An exposed phenylalanine on one of the target's helices is the most distinctive residue of this site, which also takes in a neighbouring helix and some charged loops. The target is ribonuclease P protein component 2 from an unclassified Candidatus Bathyarchaeota, and the binder is a 125-residue nanobody. Nothing here was tested at the bench: all structures and all effects on binding are a model's predictions.

Target (possibly one domain of the protein): MPVRGIRRRYLLFNVSTESTPPEKAIWETLRDSILTLYGSKGLSLIDPNLIEYNVETRNGIVRCTHDTERFLRASLASIVNISCTPAAVRIQRTSGTIKALRKKAGIEKPKKEARS

Starting nanobody: QVQLVETGGGLVQAGGSLRLSCAASGRTSSILIMAWFRQAPGTEREFVALITRRGRTSYADSVKGRFVISRDNDKNMAYLQMNSLKSEDTAIYYCGAIAEVRGVPLDNPEGYDYWGQGTQVTVSS

Co-folded model of the target and the binder:
Amino acid sequence: MPVRGIRRRYLLFNVSTESTPPEKAIWETLRDSILTLYGSKGLSLIDPNLIEYNVETRNGIVRCTHDTERFLRASLASIVNISCTPAAVRIQRTSGTIKALRKKAGIEKPKKEARS
Amino acid sequence: QVQLVETGGGLVQAGGSLRLSCAASGRTSSILIMAWFRQAPGTEREFVALITRRGRTSYADSVKGRFVISRDNDKNMAYLQMNSLKSEDTAIYYCGAIAEVRGVPLDNPEGYDYWGQGTQVTVSS
Repeated sequence: MPVRGIRRRYLLFNVSTESTPPEKAIWETLRDSILTLYGSKGLSLIDPNLIEYNVETRNGIVRCTHDTERFLRASLASIVNISCTPAAVRIQRTSGTIKALRKKAGIEKPKKEARS
Repeated sequence: QVQLVETGGGLVQAGGSLRLSCAASGRTSSILIMAWFRQAPGTEREFVALITRRGRTSYADSVKGRFVISRDNDKNMAYLQMNSLKSEDTAIYYCGAIAEVRGVPLDNPEGYDYWGQGTQVTVSS
């Protein structure tokens, strides 16, 4: 019998700040925002994954479950600092697939990581 | 603008089963999350289970493996199948709904916009 997969949503975002926060700081700030706003139940349902982040442009792609996109949007909107430096997160585009999102934004697919 | 009505409560022996229903009416297309909470006398309203529009669920640890939440979007219904009932499950069970996103944990009753009037579940030993 066919099994429906979990539908995903991808959000392209930019971080507006005077610093150059590393990817780890971006992820921890987002995770902590979700936990603060929605708790562990919210984190589980949103199931966020920071797919990529470019430290030079401060553009990134985050994935969530389709039916929790509004919660992820609110979590990103609530961010006011990263590592004690003022920051804001701006959502630029959303899509149901990462390919469509990269096409809309003109982003090249990153190279595959070496197998661990 | 959303109304919730619970049915299905009653008296049941420990180890038994009971199925609660929550009928939603009004602007039901705005509902993002439906949930069950419960309240025993002298306690605060306690989270039991929630379900998203697309059927993803989360449960309180105390009911995992015994309770199953489900929903029928065509009928605007949510259900709570309660199995292996214990005396500790005795409470008034409330159906809640989130229609507006707020910065409140999903297991916190303050984050829910709408509530039913509740249905009593009594588990005798």

Numbering is sequential along each chain, without an antibody scheme. The phenylalanine is the target's F71. Every swap is in the nanobody, and each step is compared with the incumbent, the best design so far.

## Step 1: S58L

S58L, in CDR2, is predicted to weaken binding. Serine only grazes the target's K41, whereas leucine rests against K41 and L45, and the neighbouring binder residue Y59 loses its backbone hydrogen bond to K41. The extra contact does not pay, perhaps because leucine is too bulky here. The starting design remains the incumbent.

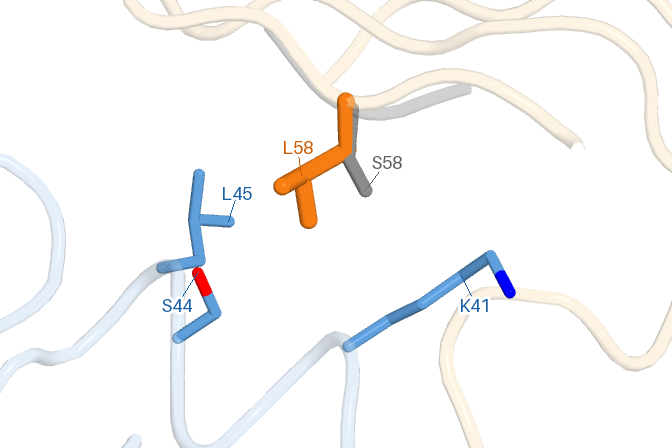
S58L beside target K41, S44 and L45, with the old side chain in gray, the new one in orange and target residues in blue. The close-ups each come from a single predicted structure, whose polar contacts are dashed; some don't hold up in repeat predictions, and the text doesn't count them.

## Step 2: L106I

With L106I in CDR3, predicted binding is essentially unchanged. Leucine lies against the target's Y38, K41, G42 and F71 and shares a backbone hydrogen bond with Y38. Isoleucine keeps K41 and G42 and picks up L45, but leaves both aromatic residues, and the binder's Y59 loses its bond to K41. This looks like one hydrophobic fit traded for another, and leucine stays.

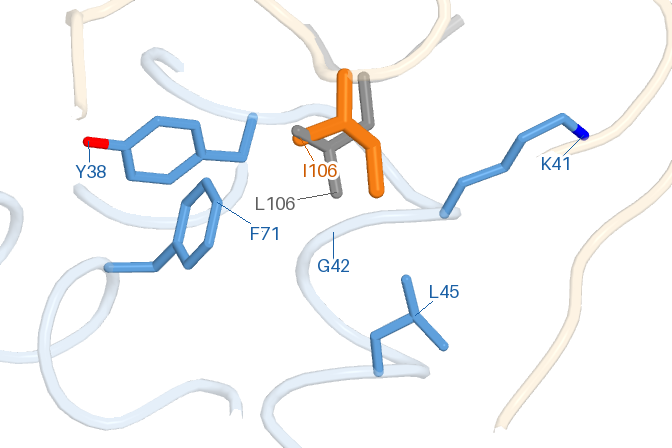
L106I among target Y38, K41, G42, L45 and F71.

## Step 3: L106W

L106W is predicted to strengthen binding. Tryptophan retains the target's Y38, G42 and F71 and extends to L45 and I46, giving up K41 and the backbone bond to Y38. The binder's T52, R56 and V101 also shed some contact. The broad indole ring probably covers this hydrophobic patch more fully than leucine or isoleucine can. This design becomes the incumbent.

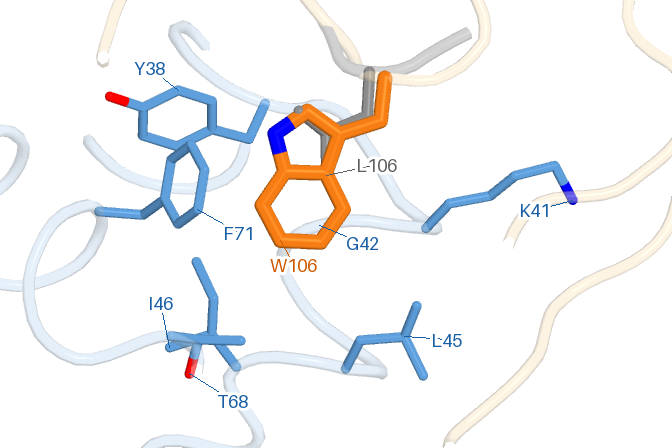
L106W with target Y38, K41, G42, L45, I46, T68 and F71.

## Step 4: V101P

V101P, also in CDR3, makes no real difference to predicted binding. Proline touches the target's R70 and F71 as valine does, and adds A74. Elsewhere the binder's I98 meets F71 and its E100 forms a salt bridge with R70, while S58 loses packing against K41. Either compact nonpolar residue seems to suit the spot, and valine is retained.

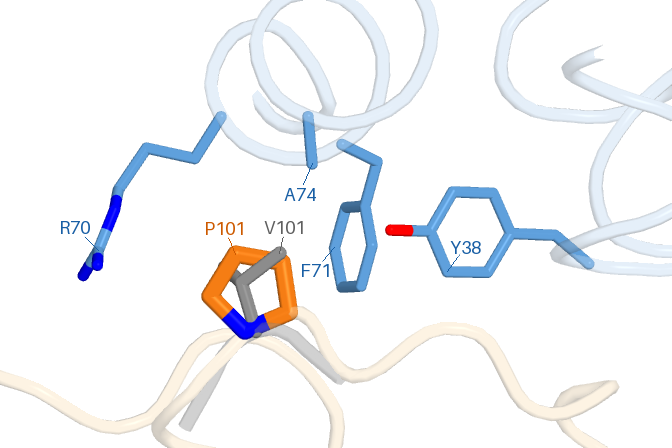
V101P near target Y38, R70, F71 and A74.

## Step 5: S58A

S58A leaves predicted binding about level. In the current incumbent, this CDR2 serine hydrogen-bonds to the target's K41; alanine can only lean against it. Among other shifts, the binder's Y59 loses its bond to K41 and D107 gains a salt bridge to it, which may compensate. Since the Y59 bond goes with both alanine and leucine, size is the likelier explanation for step 1. The swap is not kept.

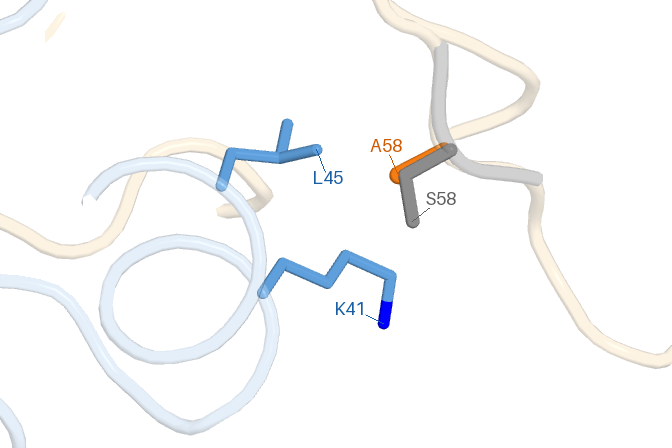
S58A next to target K41 and L45.

## Step 6: R102S

The nanobody is less likely to bind with R102S, by the model. This CDR3 residue hydrogen-bonds through its backbone to the target's Y38 both before and after, and the binder's I98 gains contact with F71. The contacts do not explain the drop. Arginine stays.

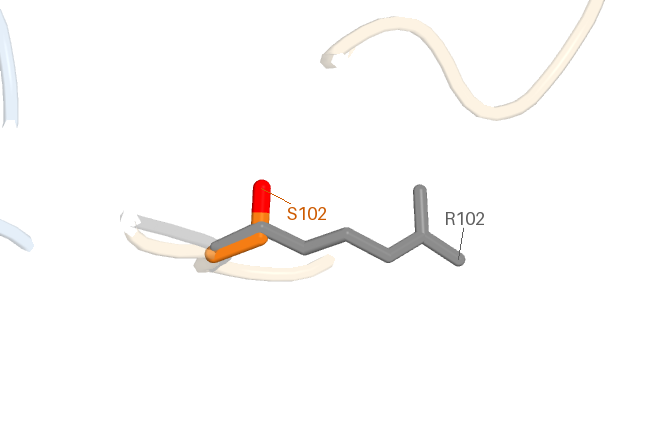
R102S, with no target residue close enough to be drawn.

## Step 7: R56D/D107S

R56D/D107S is predicted to diminish binding sharply. In the incumbent, R56 of CDR2 lies along the target's I6 and L45 and hydrogen-bonds to the L45 backbone, while D107 of CDR3 sits against K41. The variant cannot be placed reliably, so there are no new contacts to read. Aspartate would bring negative charge near the target's D47 and D67, and serine would remove it beside K41. Either could be responsible, and both are dropped.

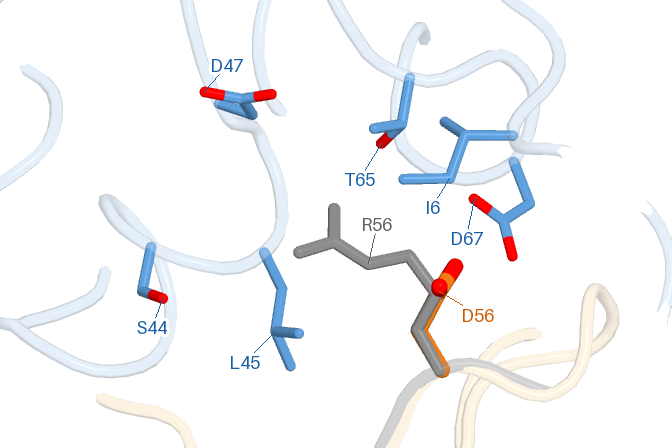
R56D, with the variant laid onto the earlier design's pose, near target I6, S44, L45, D47, T65 and D67.

## Step 8: I33V

Predicted binding is reduced by I33V in CDR1. Valine still reaches the target's F71, but with one carbon fewer it may fit less snugly. The binder's W106 loses the target's I46 while gaining a backbone bond to Y38, and contacts shift in CDR2 too, so the cause may be partly indirect. Isoleucine is kept.

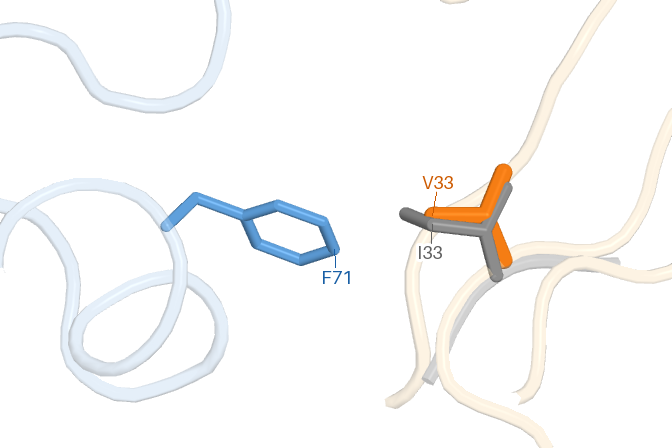
I33V against target F71.

## Step 9: I33M/V101S

Together, I33M in CDR1 and V101S in CDR3 are predicted to weaken binding greatly. Methionine still meets the target's F71, and serine keeps R70 and F71 while adding a backbone hydrogen bond to Y38. A more flexible chain and a polar group may both be poorer partners for the phenyl ring, but their effects cannot be separated. Neither goes forward.

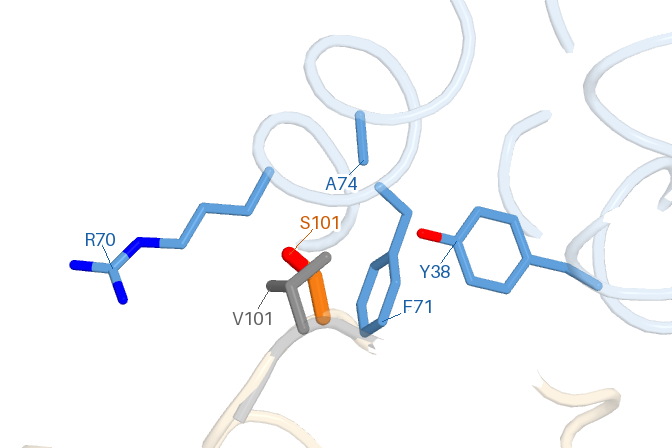
V101S with target Y38, R70, F71 and A74.

## Step 10: T52H

T52H makes the nanobody much less likely to bind, by the model. This CDR2 threonine hydrogen-bonds to the target's D67, and with histidine no dependable binding arrangement emerges. The ring is plausibly too large for a place that suits a short hydroxyl-bearing side chain. The incumbent stands.

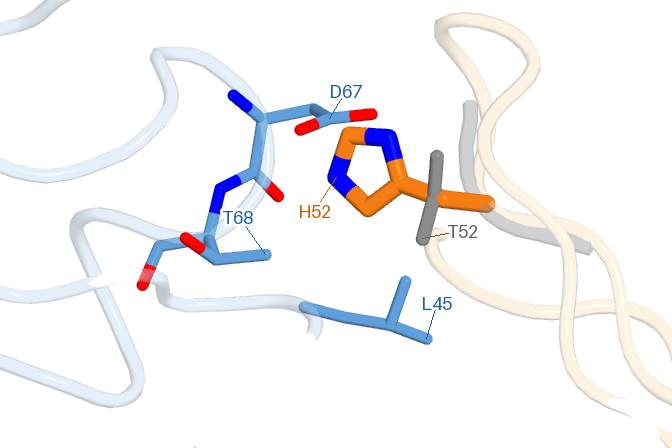
T52H, with the variant overlaid on the earlier design's pose, beside target L45, D67 and T68.

## Step 11: L50F

L50F, in CDR2, brings a large fall in predicted binding. Leucine nestles against the target's L45, and the phenylalanine variant has no trustworthy position on the target. Both side chains are hydrophobic, so the trouble is probably shape, with a rigid ring crowding the interface. Leucine remains.

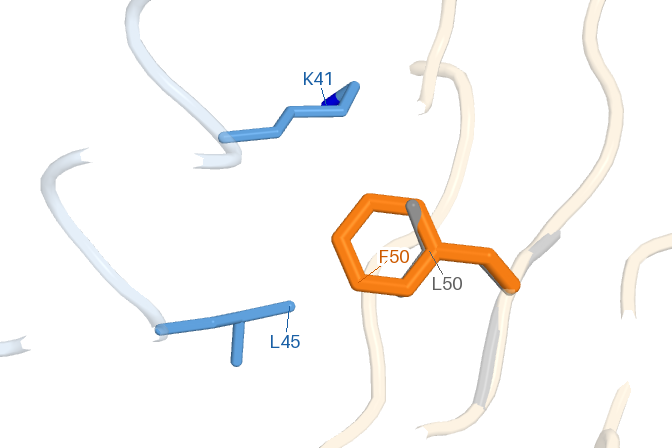
L50F, with the variant overlaid on the earlier design's pose, near target K41 and L45.

## Step 12: T57A/V104A

T57A/V104A is predicted to boost binding. Position 57 in CDR2 only brushes the target's L45 either way, and position 104 in CDR3 keeps its backbone hydrogen bond with L37. The binder's W106 gains a backbone bond with Y38, while R102 loses its bond there and R54 and S58 lose some packing. Smaller side chains may let the loops settle better, though neither swap can be credited alone. Both enter the new incumbent.

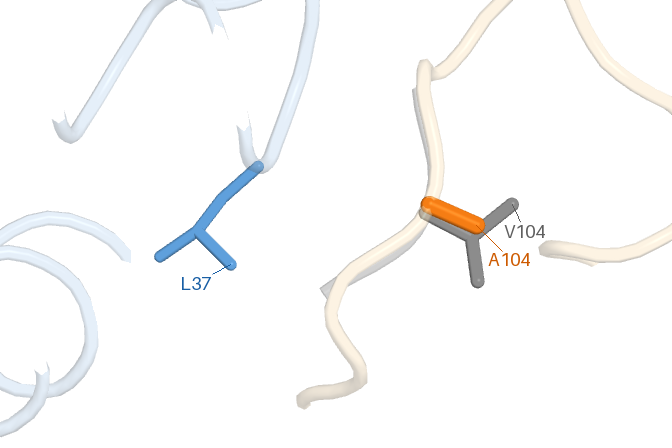
V104A beside target L37.

## Step 13: D107Y

With D107Y in CDR3, predicted binding is strongly reduced. Aspartate sits against the target's K41, whereas tyrosine hardly reaches it. Next door, the binder's W106 loses both I46 and its backbone bond with Y38, although R102 regains a bond to Y38. The swap likely costs a favourable charge beside the lysine and unsettles the tryptophan. It is discarded.

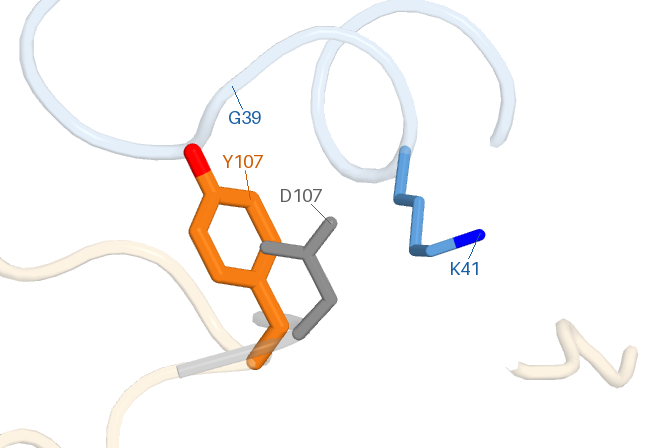
D107Y near target G39 and K41.

## Step 14: R54W

R54W, in CDR2, is predicted to diminish binding. Arginine touches the target's R7 and D67, with a backbone hydrogen bond to D67, and puts its positive charge close to that of R7. Tryptophan removes the repulsion, keeps those contacts and adds packing and a hydrogen bond with H66. The contacts alone do not account for the loss, though a large hydrophobic ring may suit these polar loops poorly. The incumbent is unchanged.

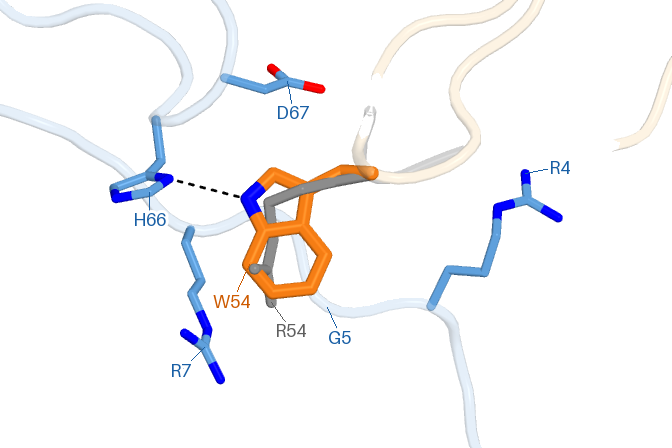
R54W among target R4, G5, R7, H66 and D67.

## Step 15: L32M

Predicted binding holds steady with L32M in CDR1. Leucine contacts the target's F71, and methionine reaches R70 as well. The binder's S58 gains packing against K41, while R56 loses it against T65. The position seems to accept either hydrophobic chain, and leucine stays.

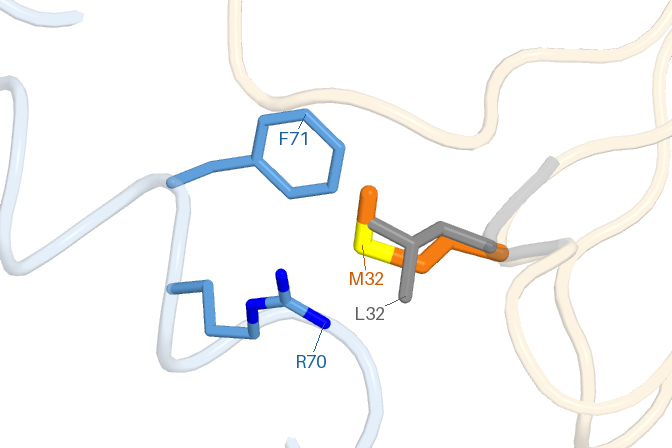
L32M alongside target R70 and F71.

## Step 16: R54E

R54E improves predicted binding. Where arginine faced the target's R7 with a like charge, glutamate forms a salt bridge. It also touches and hydrogen-bonds to H66 and keeps the backbone bond to D67, despite now being near that residue's negative charge. Tryptophan also relieved the repulsion and bonded to H66, so the attraction to R7 is the likely advantage. This is the new incumbent.

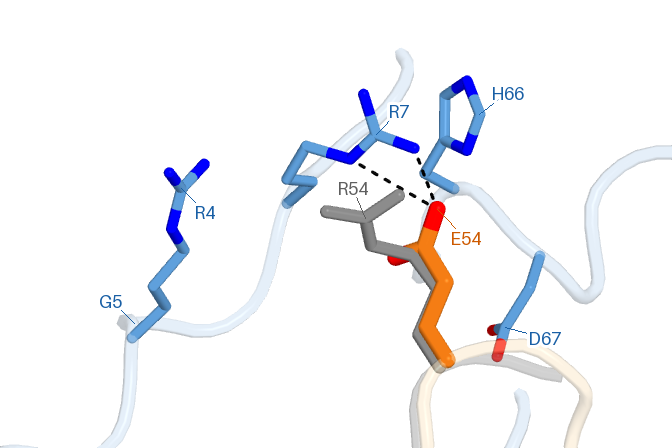
R54E among target R4, G5, R7, H66 and D67.

## Step 17: S58A/G111A

S58A/G111A neither boosts nor diminishes predicted binding appreciably. Alanine at 58 in CDR2 again exchanges a hydrogen bond to the target's K41 for simple contact, and the binder's Y59 loses its bond to K41. Position 111 in CDR3 has no lasting target contact as glycine or alanine. Neither swap is adopted.

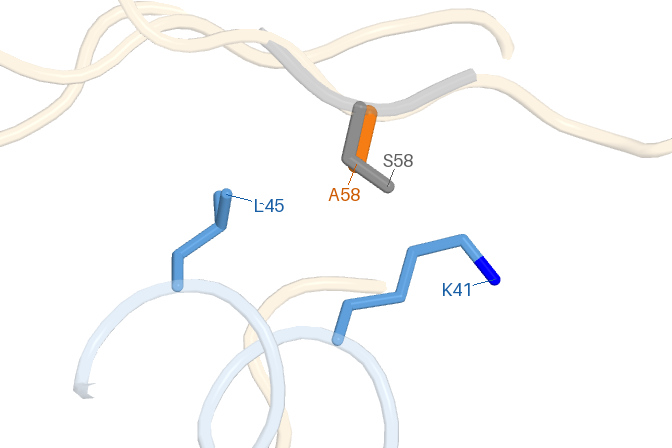
S58A beside target K41 and L45.

## What the target wants

The best design is the one from step 16, carrying R54E/T57A/V104A/L106W. Its interface is modelled with confidence, and it is predicted to bind far better than the starting nanobody.

Final nanobody: QVQLVETGGGLVQAGGSLRLSCAASGRTSSILIMAWFRQAPGTEREFVALITREGRASYADSVKGRFVISRDNDKNMAYLQMNSLKSEDTAIYYCGAIAEVRGAPWDNPEGYDYWGQGTQVTVSS

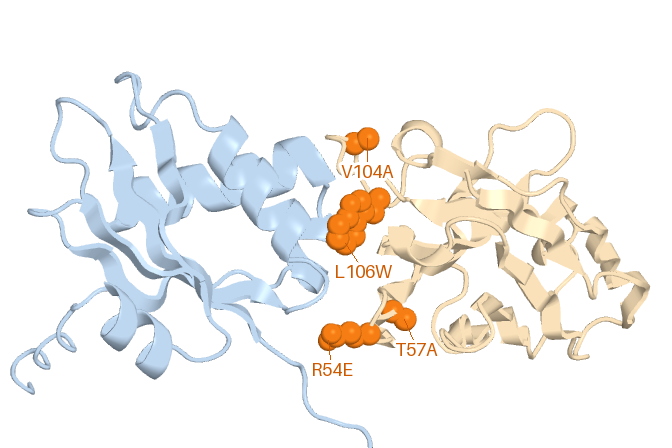
The whole final complex, with the target in pale blue, the binder in pale orange and side chains that differ from the start as orange spheres.

The predictions favor broad hydrophobic coverage of the target's Y38, G42, L45, I46 and F71, supplied by tryptophan at binder position 106. The binder's L32, I33, I98 and V101 gather around F71. Methionine is tolerated at 32 and proline at 101, while isoleucine is preferred at 33. Alanines at 57 and 104 are favored as a pair, with 104 meeting the target's L37 through its backbone.

Toward the target's loops, the predictions favor matched polar groups: glutamate at 54 for R7 and H66, and threonine at 52 for D67. The binder's R56, which ends up salt-bridged to D67, is best left in place. Around the target's K41, they favor aspartate at 107 and a small residue at 58, with the framework's F47 lying against the lysine.

The predictions argue against aromatic rings at 50, 52, 54 and 107, leucine at 58, serine at 102, and the pairs R56D/D107S and I33M/V101S. Of the positions tried, only 106 rewards added bulk, and elsewhere extra contacts alone are a poor guide to predicted binding.